# Antibody Fv substitutions against a GNAT family N-acetyltransferase

Target, a GNAT family N-acetyltransferase from the Terrabacteria group (possibly a single domain): MLENIIPDRCFMLLTDDSGTVLACGLGVLEGEYLGLFNIVTQEKFRNQGYGAKLIKNLLHWGKENGAKNSYL

Starting Fv, numbered sequentially along each chain: VH: QVQLEQSGAEVKKPGSSVKVSCKASGPTLTSNDVSWVRQAPGQGLEWMGRINLRSGITNYAQKFQGRVTFTADKSTATSYMELRSLKSEDTAVYYCARPSNGYYGVALSVWGLGTTVTVSS VL: DIVMTQSPLSLPVIPGEPASISCRSSQSKKKLKFHFGLDWYLQKPGQSPQLLIYLISNRASGVPDRFSGSGSGTDFTLTISRVEAEDVGVYYCLQSEDFPLLTFGGGTKLEIK

Predicted starting complex, target first:
Amino acid sequence: MLENIIPDRCFMLLTDDSGTVLACGLGVLEGEYLGLFNIVTQEKFRNQGYGAKLIKNLLHWGKENGAKNSYL
Amino acid sequence: QVQLEQSGAEVKKPGSSVKVSCKASGPTLTSNDVSWVRQAPGQGLEWMGRINLRSGITNYAQKFQGRVTFTADKSTATSYMELRSLKSEDTAVYYCARPSNGYYGVALSVWGLGTTVTVSS
Amino acid sequence: DIVMTQSPLSLPVIPGEPASISCRSSQSKKKLKFHFGLDWYLQKPGQSPQLLIYLISNRASGVPDRFSGSGSGTDFTLTISRVEAEDVGVYYCLQSEDFPLLTFGGGTKLEIK
């Protein structure tokens, strides 16, 4: 038996130029729908737009792989 | 476990075109994202571009823009790479490679065995 | 365009000794970097490339624990704690920071002295 098909996934990190992780998150593409999961910004870096930047880049990944809709 | 089956070796004359195929032949755990990578004799790996088999979206490395075309057949899960206006410097092994679906992010974890293309007079 | 610079080009080693291979991204000017993956591949003689390390430091299935990856900013390192004869081949990094465009490093040939 072949295994079940697993949705396309992308784990993404956002770092500064010293390599410090600012945010991370997961995109899961099922058909034309991109789900965004586990979007995490470290406490000391919150409220600086890093989460939004990460989401924007996950949406970019989704679009380049055929996503037409997204949800959180 | 997933294998990528590529078409056989080709010998071509300068100025002609070559079309190489790539098909998954096992479990359907690979991503729809297919990269094409070539390697000239004694040289490193060179990413040529990618195609998403489901959406048909393509992206080409600048060096190959205008000379390469990727296409896909959704019904057979087959990707095609066509390289035009061949020159002797295009002699290389051409690989297809795909991410594992749900594993390893976008890393190219599944590779074909390569298709040798020889361009000579 | 992103350029990935690997060093050294050639790395002769004695079995049992450590080895270290570096990869550097040309995008050092950006203050924020997105990582889909910084991955490492080994191409053994006569074979297709095989994935060793994904997302900077994670070993792919079946990769011995003597292989490890690390990195920060634009500088990334693959380390082999004790080189074995089966480790010979050419090592490549792959950067996807500029997704959907990917870039391989130039390669590092590991040889037994």

All structures here, and every gain, loss or tie, were computed rather than measured.

## Variant 1: heavy L29I, light L32Y

These substitutions changed leucines in CDR-H1 and CDR-L1. Their original contacts were unknown, because the starting Fv could not be placed reliably on the target. The variant ranked about level with the start and was dropped. Its placement was equally uncertain.

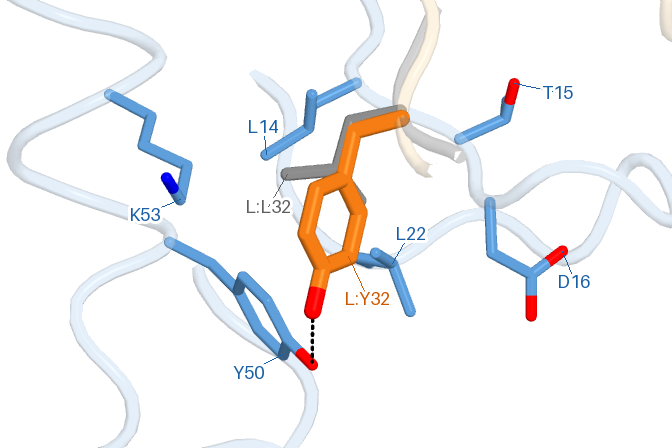
Light L32Y near target Leu14, Tyr50 and Lys53, with the old side chain gray, the new one orange and target residues blue. Only one of the repeated predictions is pictured each time, with dashes for its possible hydrogen bonds; the description keeps to bonds found in a majority of the models.

## Variant 2: light F34L

Light Phe34 in CDR-L1, with no established contacts, became a smaller, aliphatic leucine. Predicted affinity was essentially unchanged, so the start remained the incumbent. The binding mode was still unresolved, which left the tie uninformative.

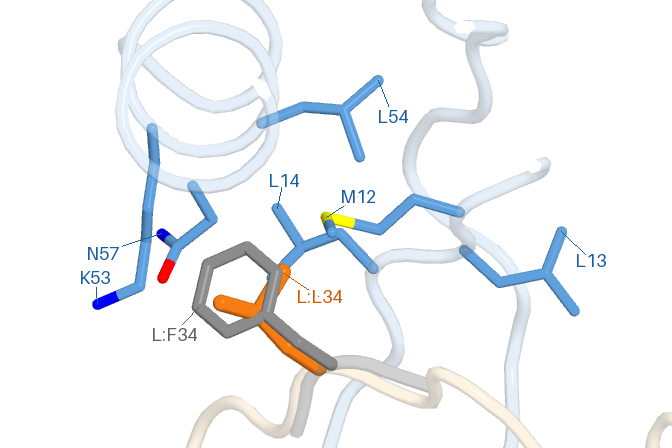
Light F34L with target Met12, Leu14, Leu54 and Asn57.

## Variant 3: heavy G26I and T28I, light L32Q

Two isoleucines entered CDR-H1 and a glutamine entered CDR-L1, all at positions without known partners. This ranked much like the incumbent and was not kept. Heavy Ile28 rested against target Ile6, heavy Ile26 found no consistent partner, and light Gln32 grazed target Lys53.

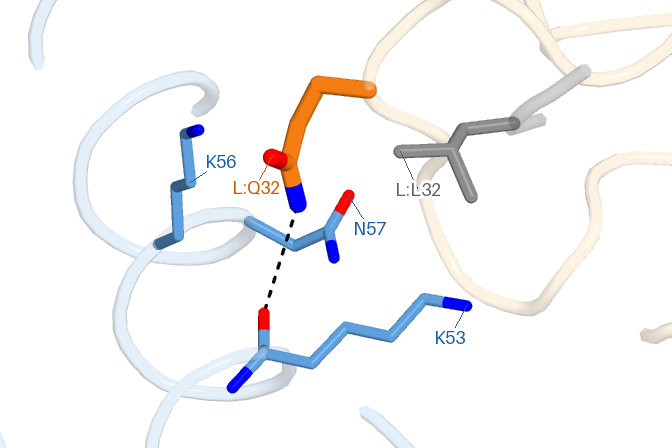
Light L32Q near target Lys53, Lys56 and Asn57, with the old binder overlaid on the new pose.

## Variant 4: heavy T28L and L29H, light K31Y

Again the replaced CDR-H1 and CDR-L1 residues had no assignable contacts. No real change in affinity was expected, and the incumbent stayed. Heavy Leu28 brushed target Asn4 and Ile6, while heavy His29 lay against Ile6. Light Tyr31 formed a backbone-to-backbone hydrogen bond with target Asp17, which needs no particular side chain.

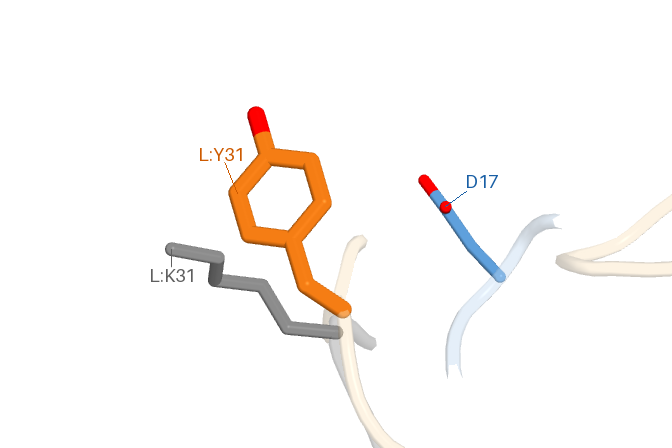
Light K31Y beside target Asp17.

## Variant 5: heavy L29I, light F36D

Heavy L29I returned alongside an aspartate in place of CDR-L1 Phe36, neither original residue having a defined partner. The pair ranked worse and was discarded. No dependable pose emerged to explain why, though L29I had featured in an earlier tie, casting some suspicion on the new charge.

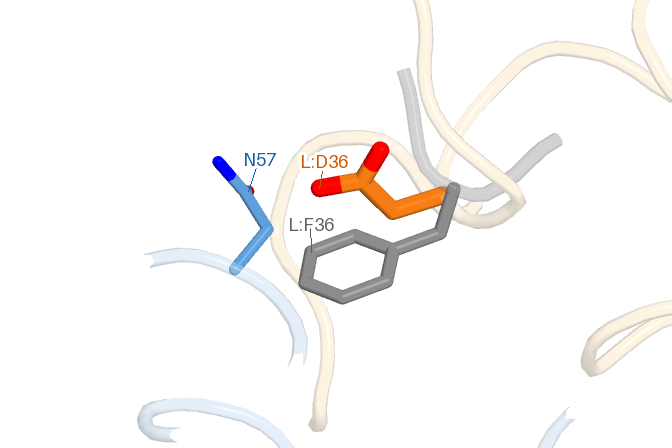
Light F36D and target Asn57, with the old binder overlaid on the new pose.

## Variant 6: light F99V

Light Phe99 in CDR-L3, its contacts likewise unknown, became valine. This single substitution was expected to enhance affinity, and the variant became the incumbent. The Fv now had a defined pose, with light Val99 against target Met12. That was a reasonable hydrophobic pairing, but it could not show why the pose had settled.

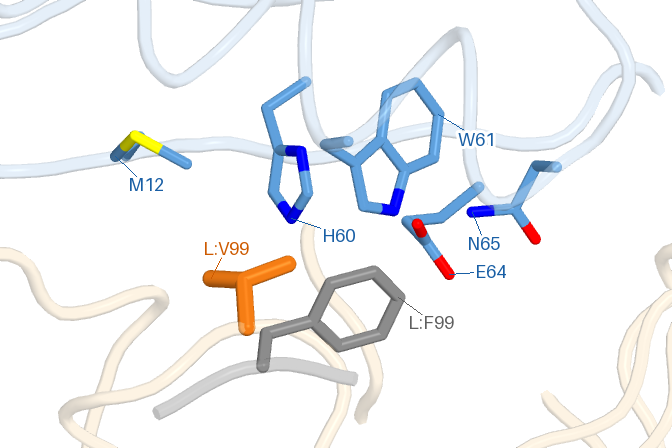
Light F99V among target Met12, Trp61 and Glu64.

## Variant 7: heavy T30P, light L32Y and F34L

In the incumbent, heavy Thr30 paired its backbone with those of target Asn4 and Ile6. Light Leu32 contacted target Leu14, Tyr50 and Lys53, and light Phe34 lay across Met12, Leu14, Lys53, Leu54 and Asn57.

Replacing all three ranked far worse and was rejected. The pose became unreliable again. Proline lacks an amide hydrogen and may have broken the backbone pairing, but the light substitutions also altered a closely packed patch, so blame could not be assigned.

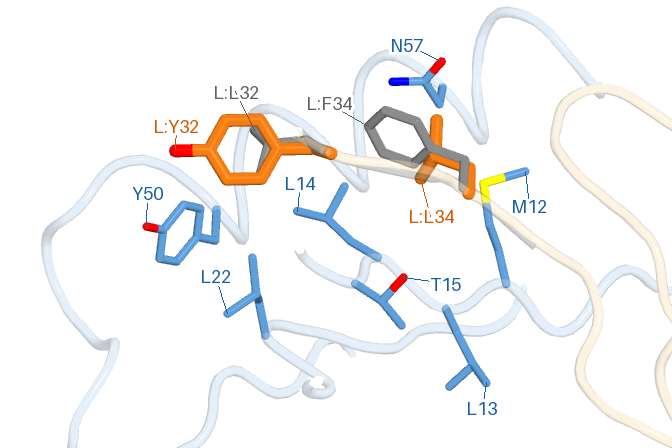
Light F34L and L32Y near target Met12, Leu14, Tyr50 and Asn57.

## Variant 8: light F36M and L55F

Light Phe36 had touched target Cys10, and light Leu55 in CDR-L2 had touched target Phe11. With both replaced, the design ranked better and took over as incumbent.

Light Met36 kept the Cys10 contact, while light Phe55 reached Leu13 as well as Phe11. Heavy Ser31 and framework Ala77 also picked up target Ile6 and Glu3, respectively. Broader coverage of the hydrophobic strand plausibly helped, although neither substitution was tested alone.

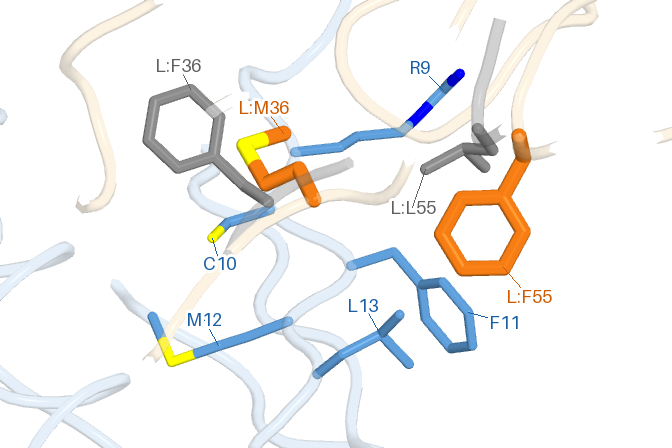
Light F36M and L55F along target Cys10, Phe11, Met12 and Leu13.

## Variant 9: light F34S

Serine replaced the ring that spanned target Met12, Leu14, Lys53, Leu54 and Asn57. The change was expected to reduce affinity, so it was not carried forward.

Light Ser34 retained only Met12 and Asn57, and neighbouring Leu32 lost target Leu14 and Lys53. Heavy Arg50 and Asn59 gained hydrogen bonds to target Glu64, apparently without compensating. A small polar side chain probably left the surface between strand and helix underfilled.

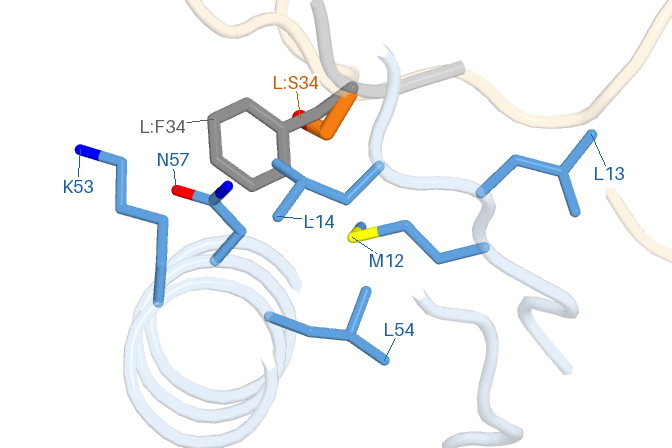
Light F34S facing target Met12, Leu14, Lys53, Leu54 and Asn57.

## Variant 10: light F34Y, V99F and L101P

Light Phe34 occupied that same patch, Val99 touched target Met12, and Leu101 in CDR-L3 had no steady partner. Together, the substitutions were expected to enhance affinity, giving a new incumbent.

Light Tyr34 kept the ring's contacts except Leu54 and added a hydrogen bond to target Asn57. The restored light Phe99 lay against target Glu64, while Pro101 made no lasting contact. Heavy Arg50 and Asn59 hydrogen-bonded to Glu64, and heavy Ser31 met target Asp8. Tyrosine seemed well suited to a greasy patch with a polar rim, but its contribution was not isolated.

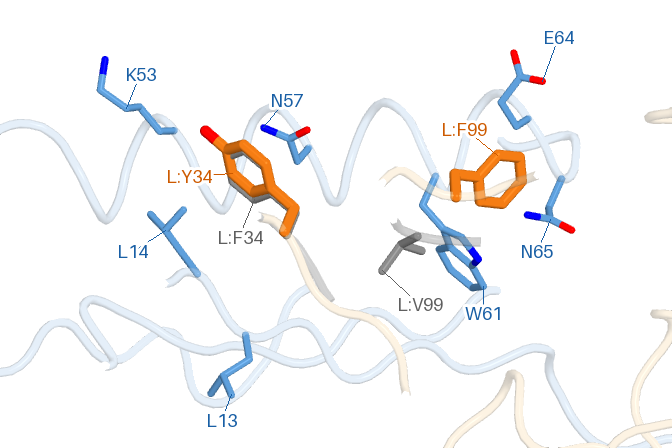
Light F34Y and V99F with target Leu14, Lys53, Asn57 and Glu64.

## Variant 11: heavy T28H, light Y34Q

Heavy Thr28 only skimmed target Asn4, whereas light Tyr34 provided both packing and the Asn57 hydrogen bond. The double substitution ranked far worse, leaving the incumbent in place. No trustworthy pose remained. Loss of the ring was the likelier cause, given the serine result, though the histidine may have contributed.

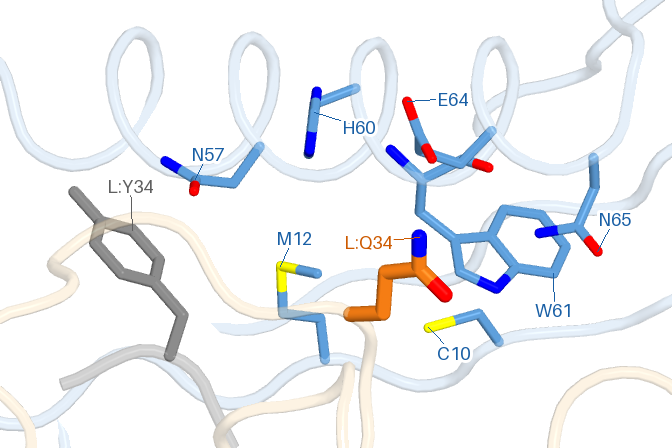
Light Y34Q near target Met12, Asn57 and Trp61, with the variant overlaid on the earlier design's pose.

## Variant 12: heavy D33E and R50Y

Heavy Asp33 in CDR-H1 sat at the fringe of target Asp8 and Asn65. Heavy Arg50 in CDR-H2 hydrogen-bonded to Asn65 and the Glu64 backbone. A large drop in predicted affinity ruled this variant out.

The longer Glu33 brought its negative charge close to target Asp8, and Tyr50 made only glancing contact with Glu64 and Asn65. Heavy Asn32 and Asn59 lost their hydrogen bonds to Asp8 and Glu64, respectively. Charge repulsion and the missing arginine could both have hurt at this acidic site.

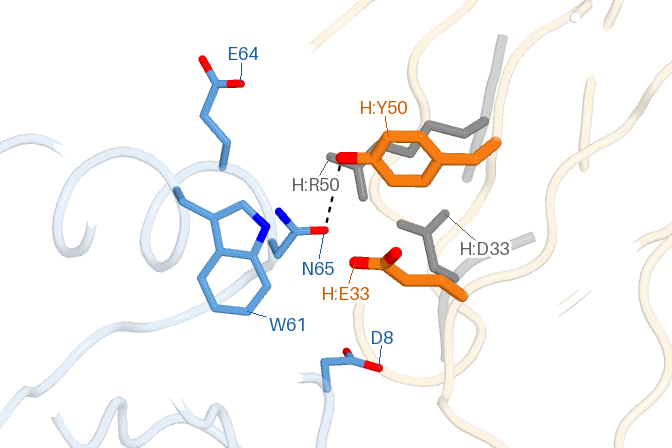
Heavy R50Y and D33E near target Asp8, Glu64 and Asn65.

## Variant 13: heavy D33S

This time heavy Asp33, with its marginal contacts to target Asp8 and Asn65, was changed alone. The ranking hardly moved, and the incumbent was retained. Ser33 hydrogen-bonded to Asp8 through backbone, while the contacts of heavy Asn59 with target Glu64 and heavy Ala77 with target Leu2 disappeared. The acid therefore looked dispensable.

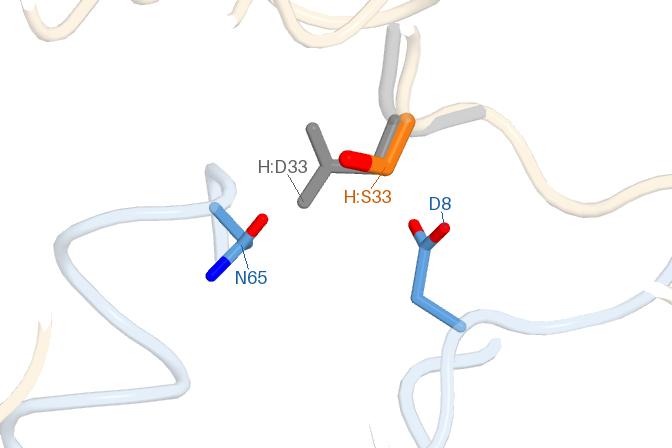
Heavy D33S beside target Asp8 and Asn65.

## Variant 14: heavy G102S and G105S, light K33I

Both CDR-H3 glycines had lightly touched target Arg9, and light Lys33 had paired its backbone with target Thr15. This combination ranked far worse and was set aside.

Light Ile33 preserved the pairing, but neither serine held a target contact. Heavy Thr30 lost its backbone bonds to target Asn4 and Ile6, although heavy Arg54 and Tyr104 gained packing elsewhere. Perhaps the glycines allowed a loop shape that positioned the heavy chain, but an effect of K33I could not be excluded.

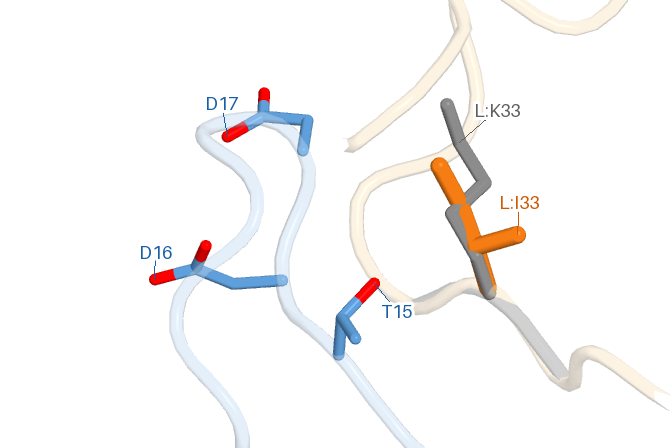
Light K33I alongside target Thr15, Asp16 and Asp17.

## Variant 15: light F99W

Light Phe99, resting on target Glu64, was enlarged to tryptophan. Affinity was expected to fall, so phenylalanine stayed. The indole reached target Trp61 as well as Glu64, and heavy Tyr104 gained target Leu26, but light His35 lost its packing against target Leu13. The extra bulk may have shifted CDR-L1 on the strand.

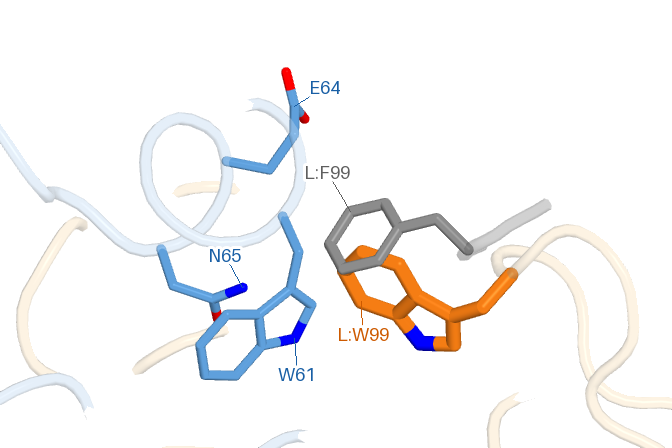
Light F99W near target Trp61, Glu64 and Asn65.

## Variant 16: light L32Y and Y34D

Light Leu32 contacted target Leu14, Tyr50 and Lys53, while light Tyr34 covered Met12, Leu14, Lys53 and Asn57. The variant ranked far worse than the incumbent and was rejected. It had no reliable pose. A short, charged aspartate probably suited the hydrophobic patch poorly, and tyrosine at 32 may have added crowding.

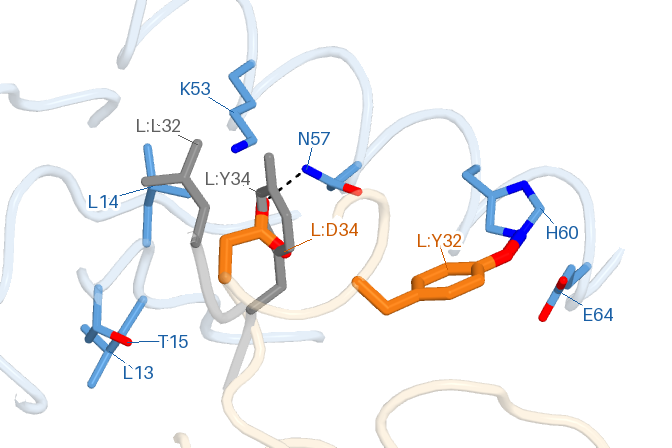
Light Y34D and L32Y near target Leu14, Lys53 and Asn57.

## The final design and what the target favors

Variant 10 was the best overall, ranking far better than the start with a moderately confident predicted interface. It carried light F34Y, F36M, L55F and L101P, with position 99 back at phenylalanine and the heavy chain unchanged.

Final sequences: VH: QVQLEQSGAEVKKPGSSVKVSCKASGPTLTSNDVSWVRQAPGQGLEWMGRINLRSGITNYAQKFQGRVTFTADKSTATSYMELRSLKSEDTAVYYCARPSNGYYGVALSVWGLGTTVTVSS VL: DIVMTQSPLSLPVIPGEPASISCRSSQSKKKLKYHMGLDWYLQKPGQSPQLLIYFISNRASGVPDRFSGSGSGTDFTLTISRVEAEDVGVYYCLQSEDFPPLTFGGGTKLEIK

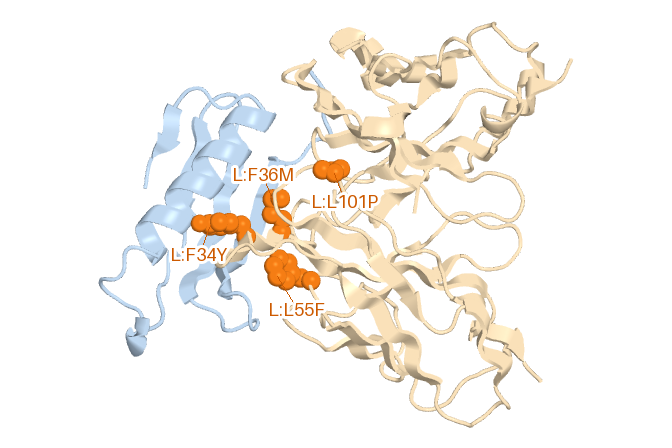
The final complex, with the target pale blue, the binder pale orange and side chains differing from the start as orange spheres.

The predictions favored a CDR-L1 running along the target strand, with the backbones of light Lys31, Lys33 and His35 bonded to target Asp17, Thr15 and Leu13, respectively. The clearest side-chain preference was an aromatic ring at light 34, covering target Met12 and Leu14, with tyrosine also bonding to Asn57. Hydrophobic residues accompanied it: leucine at light 32, methionine at 36 against target Cys10, and phenylalanine at 55 over target Phe11 and Leu13. Light 99 accommodated valine or phenylalanine depending on context.

On the heavy side, the favored model paired the Thr30 backbone with target Asn4 and Ile6, and offered hydrogen bonds from Asn32, Arg50, Asn52 and Asn59 to the target's Asp8, Glu64 and Asn65 patch.

The predictions argued directly against serine at light 34 and tryptophan at light 99. On weaker evidence from combined substitutions, they also disfavored glutamine or aspartate at light 34, aspartate at light 36, proline at heavy 30, a longer acid near target Asp8, and replacement of heavy Arg50 or the CDR-H3 glycines.